Student: The target is a DUF2384 domain-containing protein from Pseudoalteromonas.

Target sequence: MTRSNVNLESTESALVALKAFFSIMTQWRVSEEEQRILLGNPTNEVFETWKCGEATSLEKDVFMRISYVIGIYKNLMTLFPKQNQANEWLHKPNKAFDGSTALGLMLLGQTVHLREVRRYLDAQL

Starting binder: MTLREALERLAPLMVADAKFGYRPDGRDLEEVIEFFVDLLSRESGSSREEAREVVRESIREIERRQ

The predicted pose of the binder on its target:
Amino acid sequence: MTRSNVNLESTESALVALKAFFSIMTQWRVSEEEQRILLGNPTNEVFETWKCGEATSLEKDVFMRISYVIGIYKNLMTLFPKQNQANEWLHKPNKAFDGSTALGLMLLGQTVHLREVRRYLDAQL
Amino acid sequence: MTLREALERLAPLMVADAKFGYRPDGRDLEEVIEFFVDLLSRESGSSREEAREVVRESIREIERRQ
């Protein structure tokens, strides 16, 4: 049974989600400006609060974005035998994205763009 | 990297997947555990048995906070 949506407004849930997101960002070497885009462009002030572990809650959209990012991460670690190959896939031009990189598509800034990359990777499993 | 270093890197992802991961078919906690045991073992070079022990302890600690 999934418990994934039991209490999304708790401080603990916000901190857990953000810790996962920032761990992935470090592994993918995504810049802080890009991280803000992936999170829905919070103000710099809010973003710094999130980085410092001081968030009290997250909006549903931010939670959805993080969930897609986690799914993308897991799919990459399933598809690629070496971590550097998984991390580098995001930065390579891809015909499925009309020659753009997957990260470039994700950086268009809407939640649907994260979903598209996650769905593409789901189909590759 | 060491088992401890790999765990510190991966534990937040494991916790988030266990709590919030998209699971349209109701994936259970054992699947989360096995995914991260494999990944932790791969990243640290530790045995699967060592990786499983630390993964399960991390999950238990998180569940106790709920």

All structures and binding outcomes here are computed predictions, and none has been measured.

In the first trial, binder V15 touches target V16, and binder F20 touches target L8, S13, V16, A17 and F63. With V15A and F20V, is binding tightened or loosened?

Tutor: Greatly loosened, by the look of the prediction. No reliable bound arrangement emerges. Both replacements remove nonpolar surface, but their effects can't be separated.

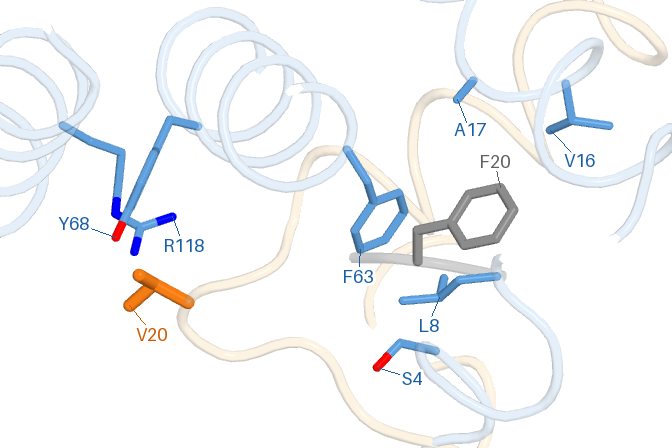
F20V overlaid on the parent pose near target L8, V16 and F63, with the old side chain gray, the new orange and target residues blue. Dashes in these pictures mark polar contacts in a single prediction; the text counts only contacts that most of the models share.

Student: Binder R9 meets target S23, Q27 and Q83, while binder R27 has no steady partner. If I introduce R9Y and R27I, does binding go down?

Tutor: Yes, predicted binding drops sharply, and the binder's placement becomes uncertain. Losing R9's hydrogen bonds may contribute.

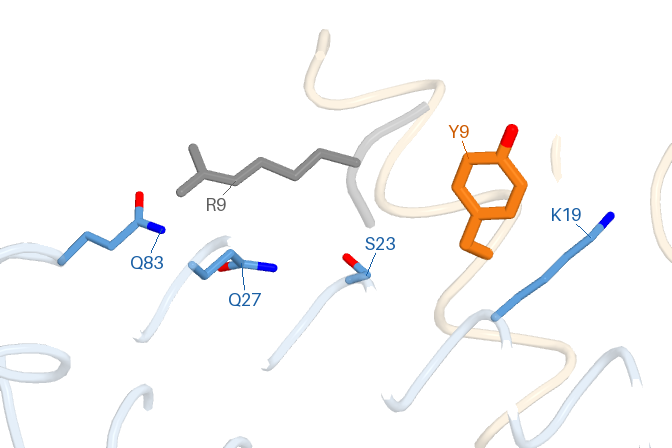
R9Y overlaid near target S23, Q27 and Q83.

Student: Binder D17 forms a salt bridge with target K74, and binder Y22 has no regular contact. What's the likely effect of D17A and Y22Q?

Tutor: Likely a large loss in binding, with no dependable pose. Alanine cannot pair with lysine's charge, which is one possible cause.

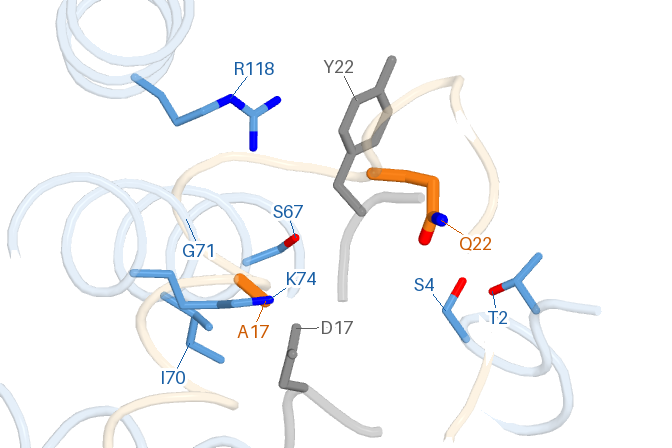
D17A and Y22Q overlaid near target S4, I70 and K74.

Student: Binder A16 grazes target V16, A20 and I70, while binder R65 has no lasting contact. Do A16V and R65K tighten or loosen binding?

Tutor: They loosen it greatly in the prediction, leaving the pose unresolved. Valine may be too bulky there.

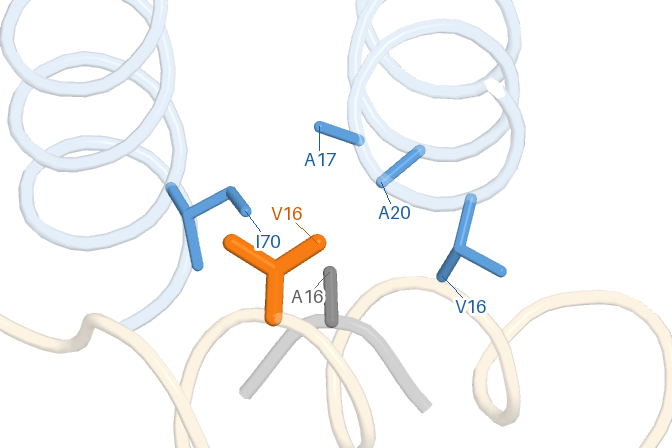
A16V beside target V16, A20 and I70.

Student: Binder R42 hydrogen-bonds to target M77's backbone, and binder R23 has no stable partner. Does binding fall with R23L and R42M?

Tutor: Yes, it is predicted to fall steeply, without a trustworthy pose. Methionine's side chain cannot donate that hydrogen bond, though the cause is uncertain.

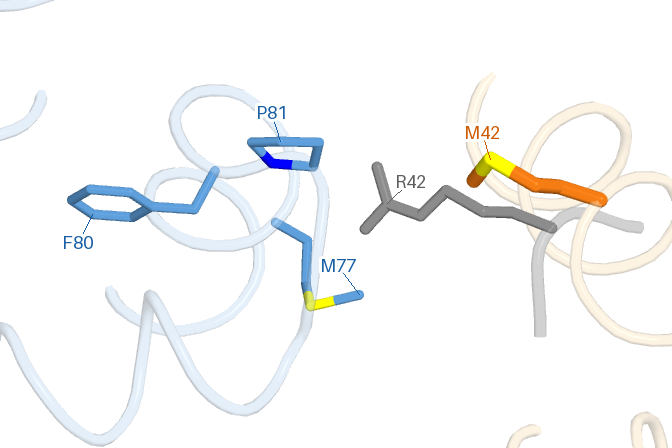
R42M beside target M77, F80 and P81.

Student: Binder R9 meets target S23, Q27 and Q83, binder L39 touches target M77, and binder Y22 is unengaged. What should R9Y, Y22D and L39A do?

Tutor: Likely cause a large loss, with no credible placement. Polar and nonpolar contacts are both at stake, so no single replacement takes the blame.

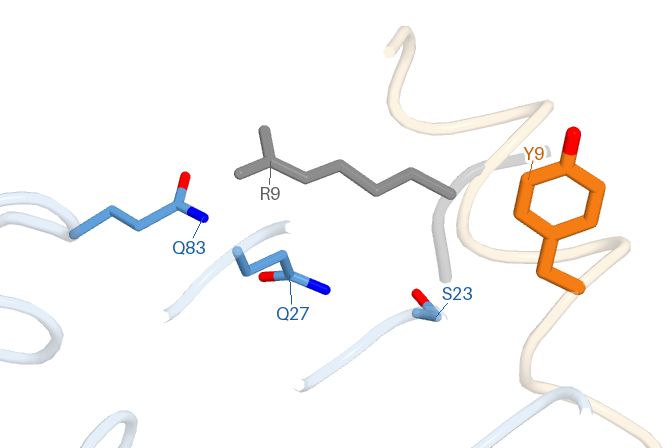
R9Y overlaid near target S23, Q27 and Q83.

Student: Binder F20 lies on the patch around target F63, binder E43 touches target Q83, and binder Y22 has no partner. With F20Y, Y22R and E43N, is binding tighter or looser?

Tutor: Much looser, as modelled, and no clear pose forms. Tyrosine's hydroxyl may suit that largely nonpolar patch poorly. The parent sequence is still the starting one.

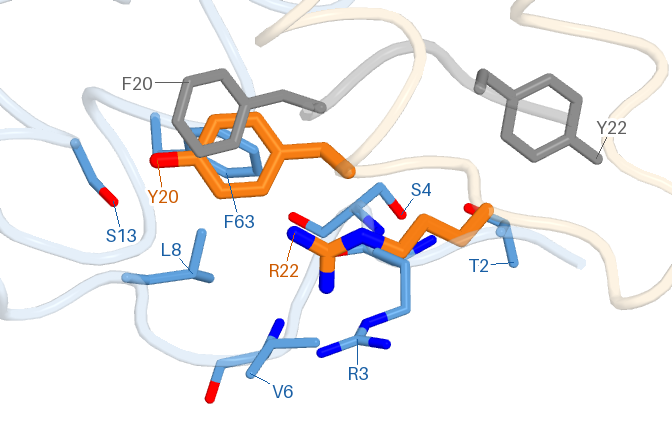
F20Y and Y22R overlaid near target V6, L8 and F63.

Student: Binder A18 and P24 make no steady contact, unlike F20 on its patch. If I introduce A18V, F20V and P24A, does binding go down?

Tutor: No, predicted binding goes up, and this becomes the parent sequence. The binder shifts: its V20 touches target A17 and I70, its A24 reaches target M64, and its G21 backbone hydrogen-bonds to target S67. Binder V18 stays unengaged. Smaller valine and the removal of rigid proline may let the helix reseat. Since F20V also appears in the first trial, its context evidently matters.

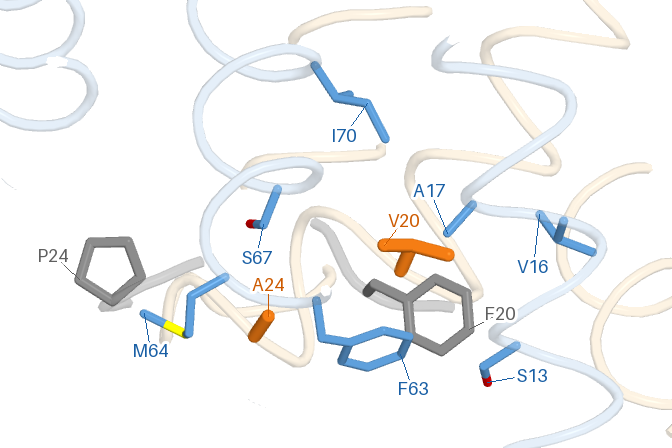
F20V and P24A near target A17, M64, S67 and I70.

Student: Binder G21 bonds to target S67, and binder F35 touches target K74. Binder R27 pairs with target D122 but sits near positive target K74 and R118. What's the likely effect of G21L, R27D and F35Q?

Tutor: Likely a loss in binding. The pose moves, binder L21 only brushes the target, and binder D27 finds no partner, although binder Q35 hydrogen-bonds to target K74. Glycine may allow a close approach that leucine blocks.

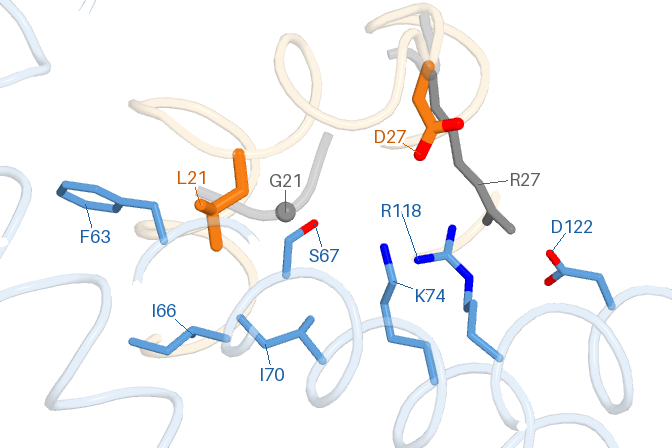
G21L and R27D near target S67, K74, R118 and D122.

Student: Neither binder R23 nor V32 holds a steady contact. With R23L and V32R, is binding tightened or loosened?

Tutor: Tightened, by the look of the prediction, giving a new parent sequence. In a shifted pose, binder L23 rests against target L8 and F63, binder Y22 reaches target V6, and binder V20 bonds to target S67. Leucine's nonpolar packing plausibly outweighs placing binder R32 near the like charges of target R3 and K74, but neither replacement is isolated.

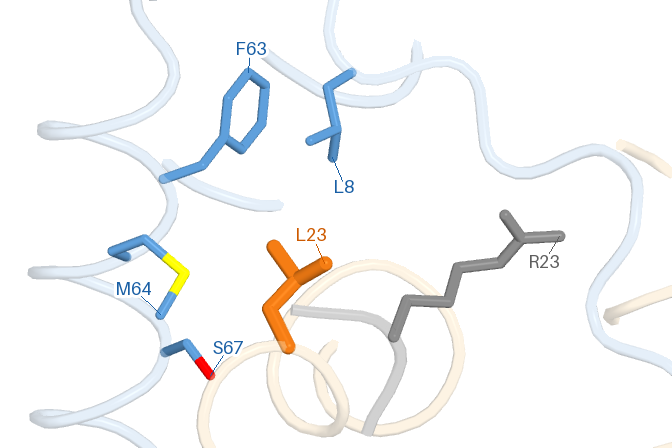
R23L beside target L8, F63, M64 and S67.

Student: Binder A16 skims target V16, A20 and I70, binder Y22 touches target R3 and V6, and binder R32 is near target R3 and K74. Does binding go down with A16K, Y22D and R32K?

Tutor: Yes, predicted binding plunges, leaving no settled pose. Lysine may be too long and charged for that nonpolar gap, and aspartate lacks tyrosine's packing surface.

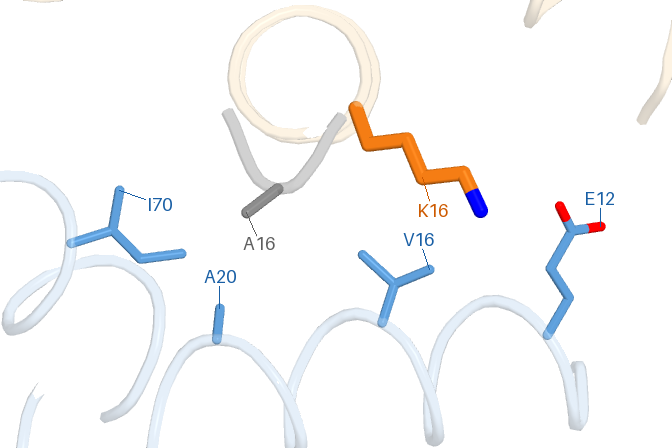
A16K overlaid near target V16, A20 and I70.

Student: Binder L23 touches target L8 and F63, binder A24 meets target S67 and Y68, and binder A16 is as before. What might A16P, L23M and A24D do?

Tutor: Likely weaken binding greatly, with the placement undetermined. Proline could disrupt the helix, and aspartate may be costly to bury.

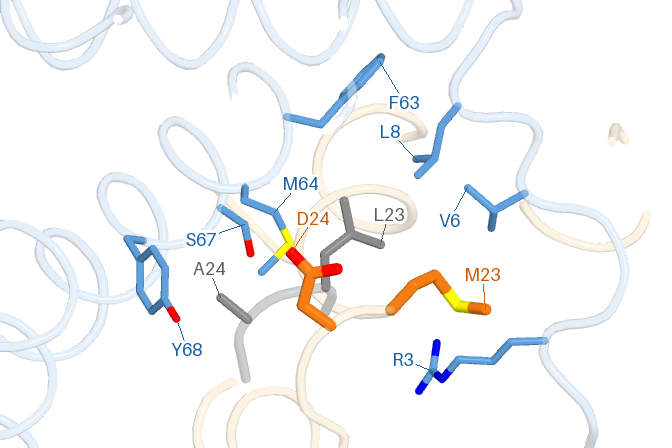
A24D and L23M overlaid near target L8, F63, S67 and Y68.

Student: Binder V20 contacts target A17, I66, S67 and I70, binder Y22 touches target R3 and V6, and binder R42 grazes target M77. Do V20I, Y22R and R42S tighten or loosen binding?

Tutor: They loosen it, according to the prediction. The binder moves, its I20 touches target S13 and A17, its R22 loses contact, and its S42 just reaches target P81. Binder G21's bond to target S67 disappears, so isoleucine may fit this pose less well.

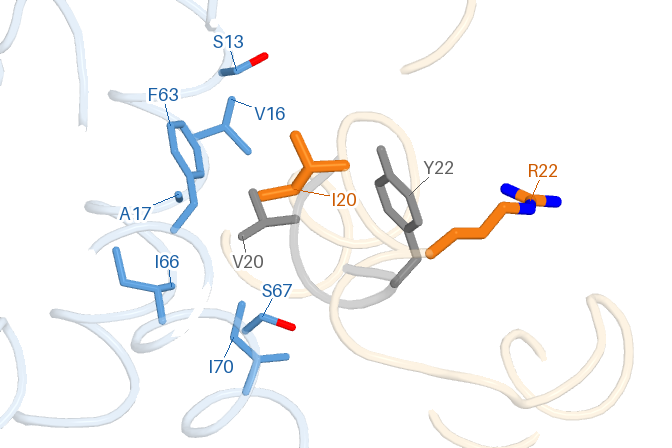
V20I and Y22R near target S13, A17 and S67.

Student: Binder A16 still skims its three target neighbors, and binder R65 now brushes target E12. If I introduce A16V and R65K into this parent sequence, does binding go down?

Tutor: Yes, it drops sharply in the prediction. Binder V16 presses on target V16, A20 and I70, while binder K65 disengages. Binder V20 loses target S67, suggesting that extra bulk props the helix away.

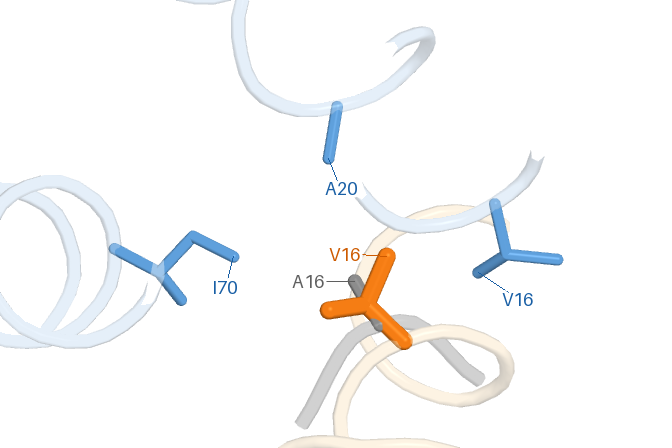
A16V beside target V16, A20 and I70.

Student: Binder L29 has no regular target contact, and binder R32 lies near target R3 and K74. What's the likely effect of L29A and R32K?

Tutor: Likely a large loss. Binder A29 remains unengaged, binder K32 stays near target K74, and binder Y22 loses target V6. These contacts don't explain so large a drop.

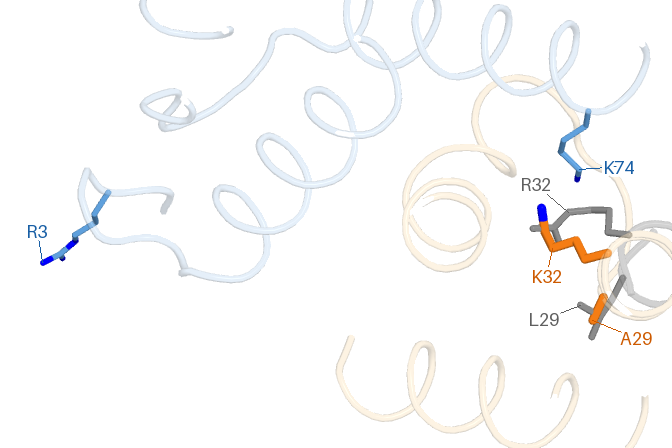
R32K and L29A, with target R3 and K74.

Student: Binder F35 rests on target K74 and M77, and binder A16 lightly meets target V16, A20 and I70. With A16F and F35Y, is binding tighter or looser?

Tutor: Far looser, as computed. Binder F16 touches target V16, A17 and I70, and binder Y35 bonds to target K74's backbone. But the pose shifts and binder V20 loses its bond to target S67, again suggesting crowding at binder position 16.

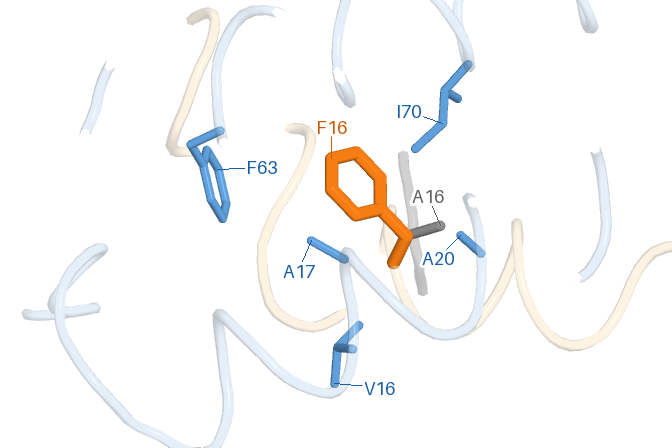
A16F beside target V16, A17 and I70.

Student: Binder V20 sits among target A17, I66, S67 and I70, and binder F36 grazes target K74. Does binding fall with V20T and F36M?

Tutor: Yes, a steep fall is predicted. The binder repositions, its T20 touches target V6 instead, and its M36 has no partner. Threonine resembles valine in shape, but its hydroxyl may suit the original site poorly.

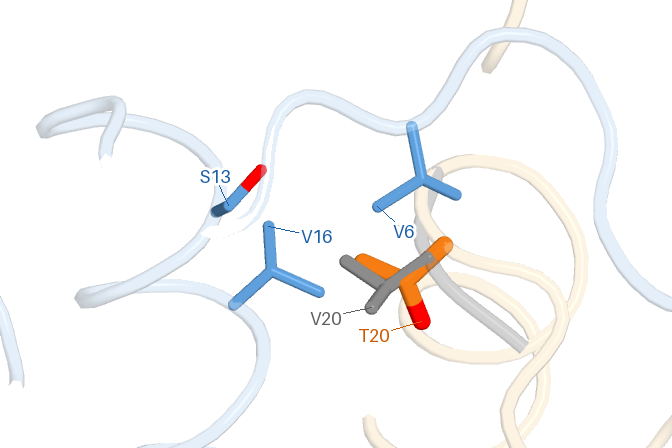
V20T, with the old binder overlaid on the new pose, near target V6, S13 and V16.

Student: Binder P12 has no steady contact, and binder V15 touches target V16. What's the likely effect of P12T and V15A?

Tutor: Likely a gain in binding, and both are kept. Binder T12 packs against target K19 and A20, binder A15 retains target V16, and binder L23 gains target M64. Removing proline and trimming valine may help the helix settle, though the credit can't be divided.

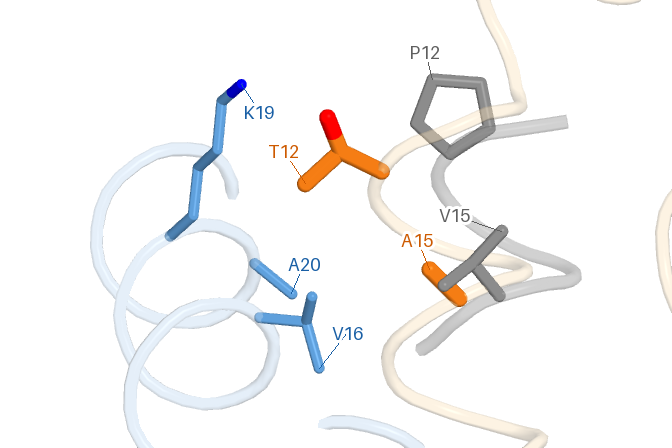
P12T and V15A beside target V16, K19 and A20.

Student: Which design is best overall?

Tutor: This last one, predicted to bind far better than the start. It carries P12T, V15A, A18V, F20V, R23L, P24A and V32R.

Final binder: MTLREALERLATLMAADVKVGYLADGRDLEERIEFFVDLLSRESGSSREEAREVVRESIREIERRQ

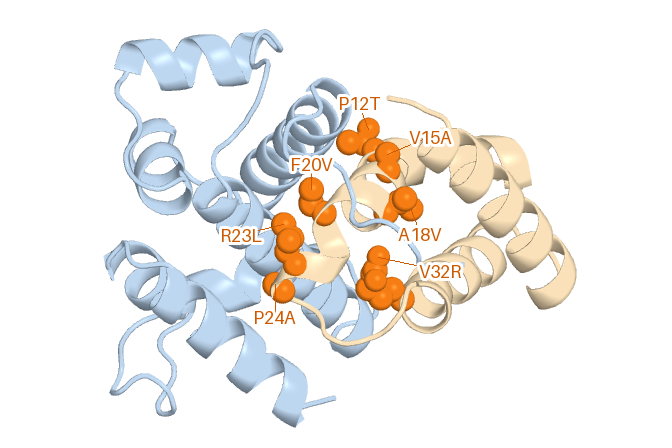
The final complex, with the target pale blue, the binder pale orange and changed side chains as orange spheres.

Student: What does this target want from a binder?

Tutor: The predictions favor a closely seated helix, though every replacement comes with others. Nonpolar binder V20 and L23 cover target L8, A17, F63 and M64. Small binder G21 and A24 join V20 in making backbone hydrogen bonds to target S67. Compact binder T12, A15 and A16 face target V16, K19 and A20.

Around this center, acidic binder D17 and D25 pair with target K74 and R118, respectively. Binder Y22 lies on target V6, binder L13 on target Y73, and binder F35 and L39 on target M77.

The predictions argue against bulk or proline at binder position 16, a larger or polar side chain at 20, bulk at 21, and charge at 22 or 24.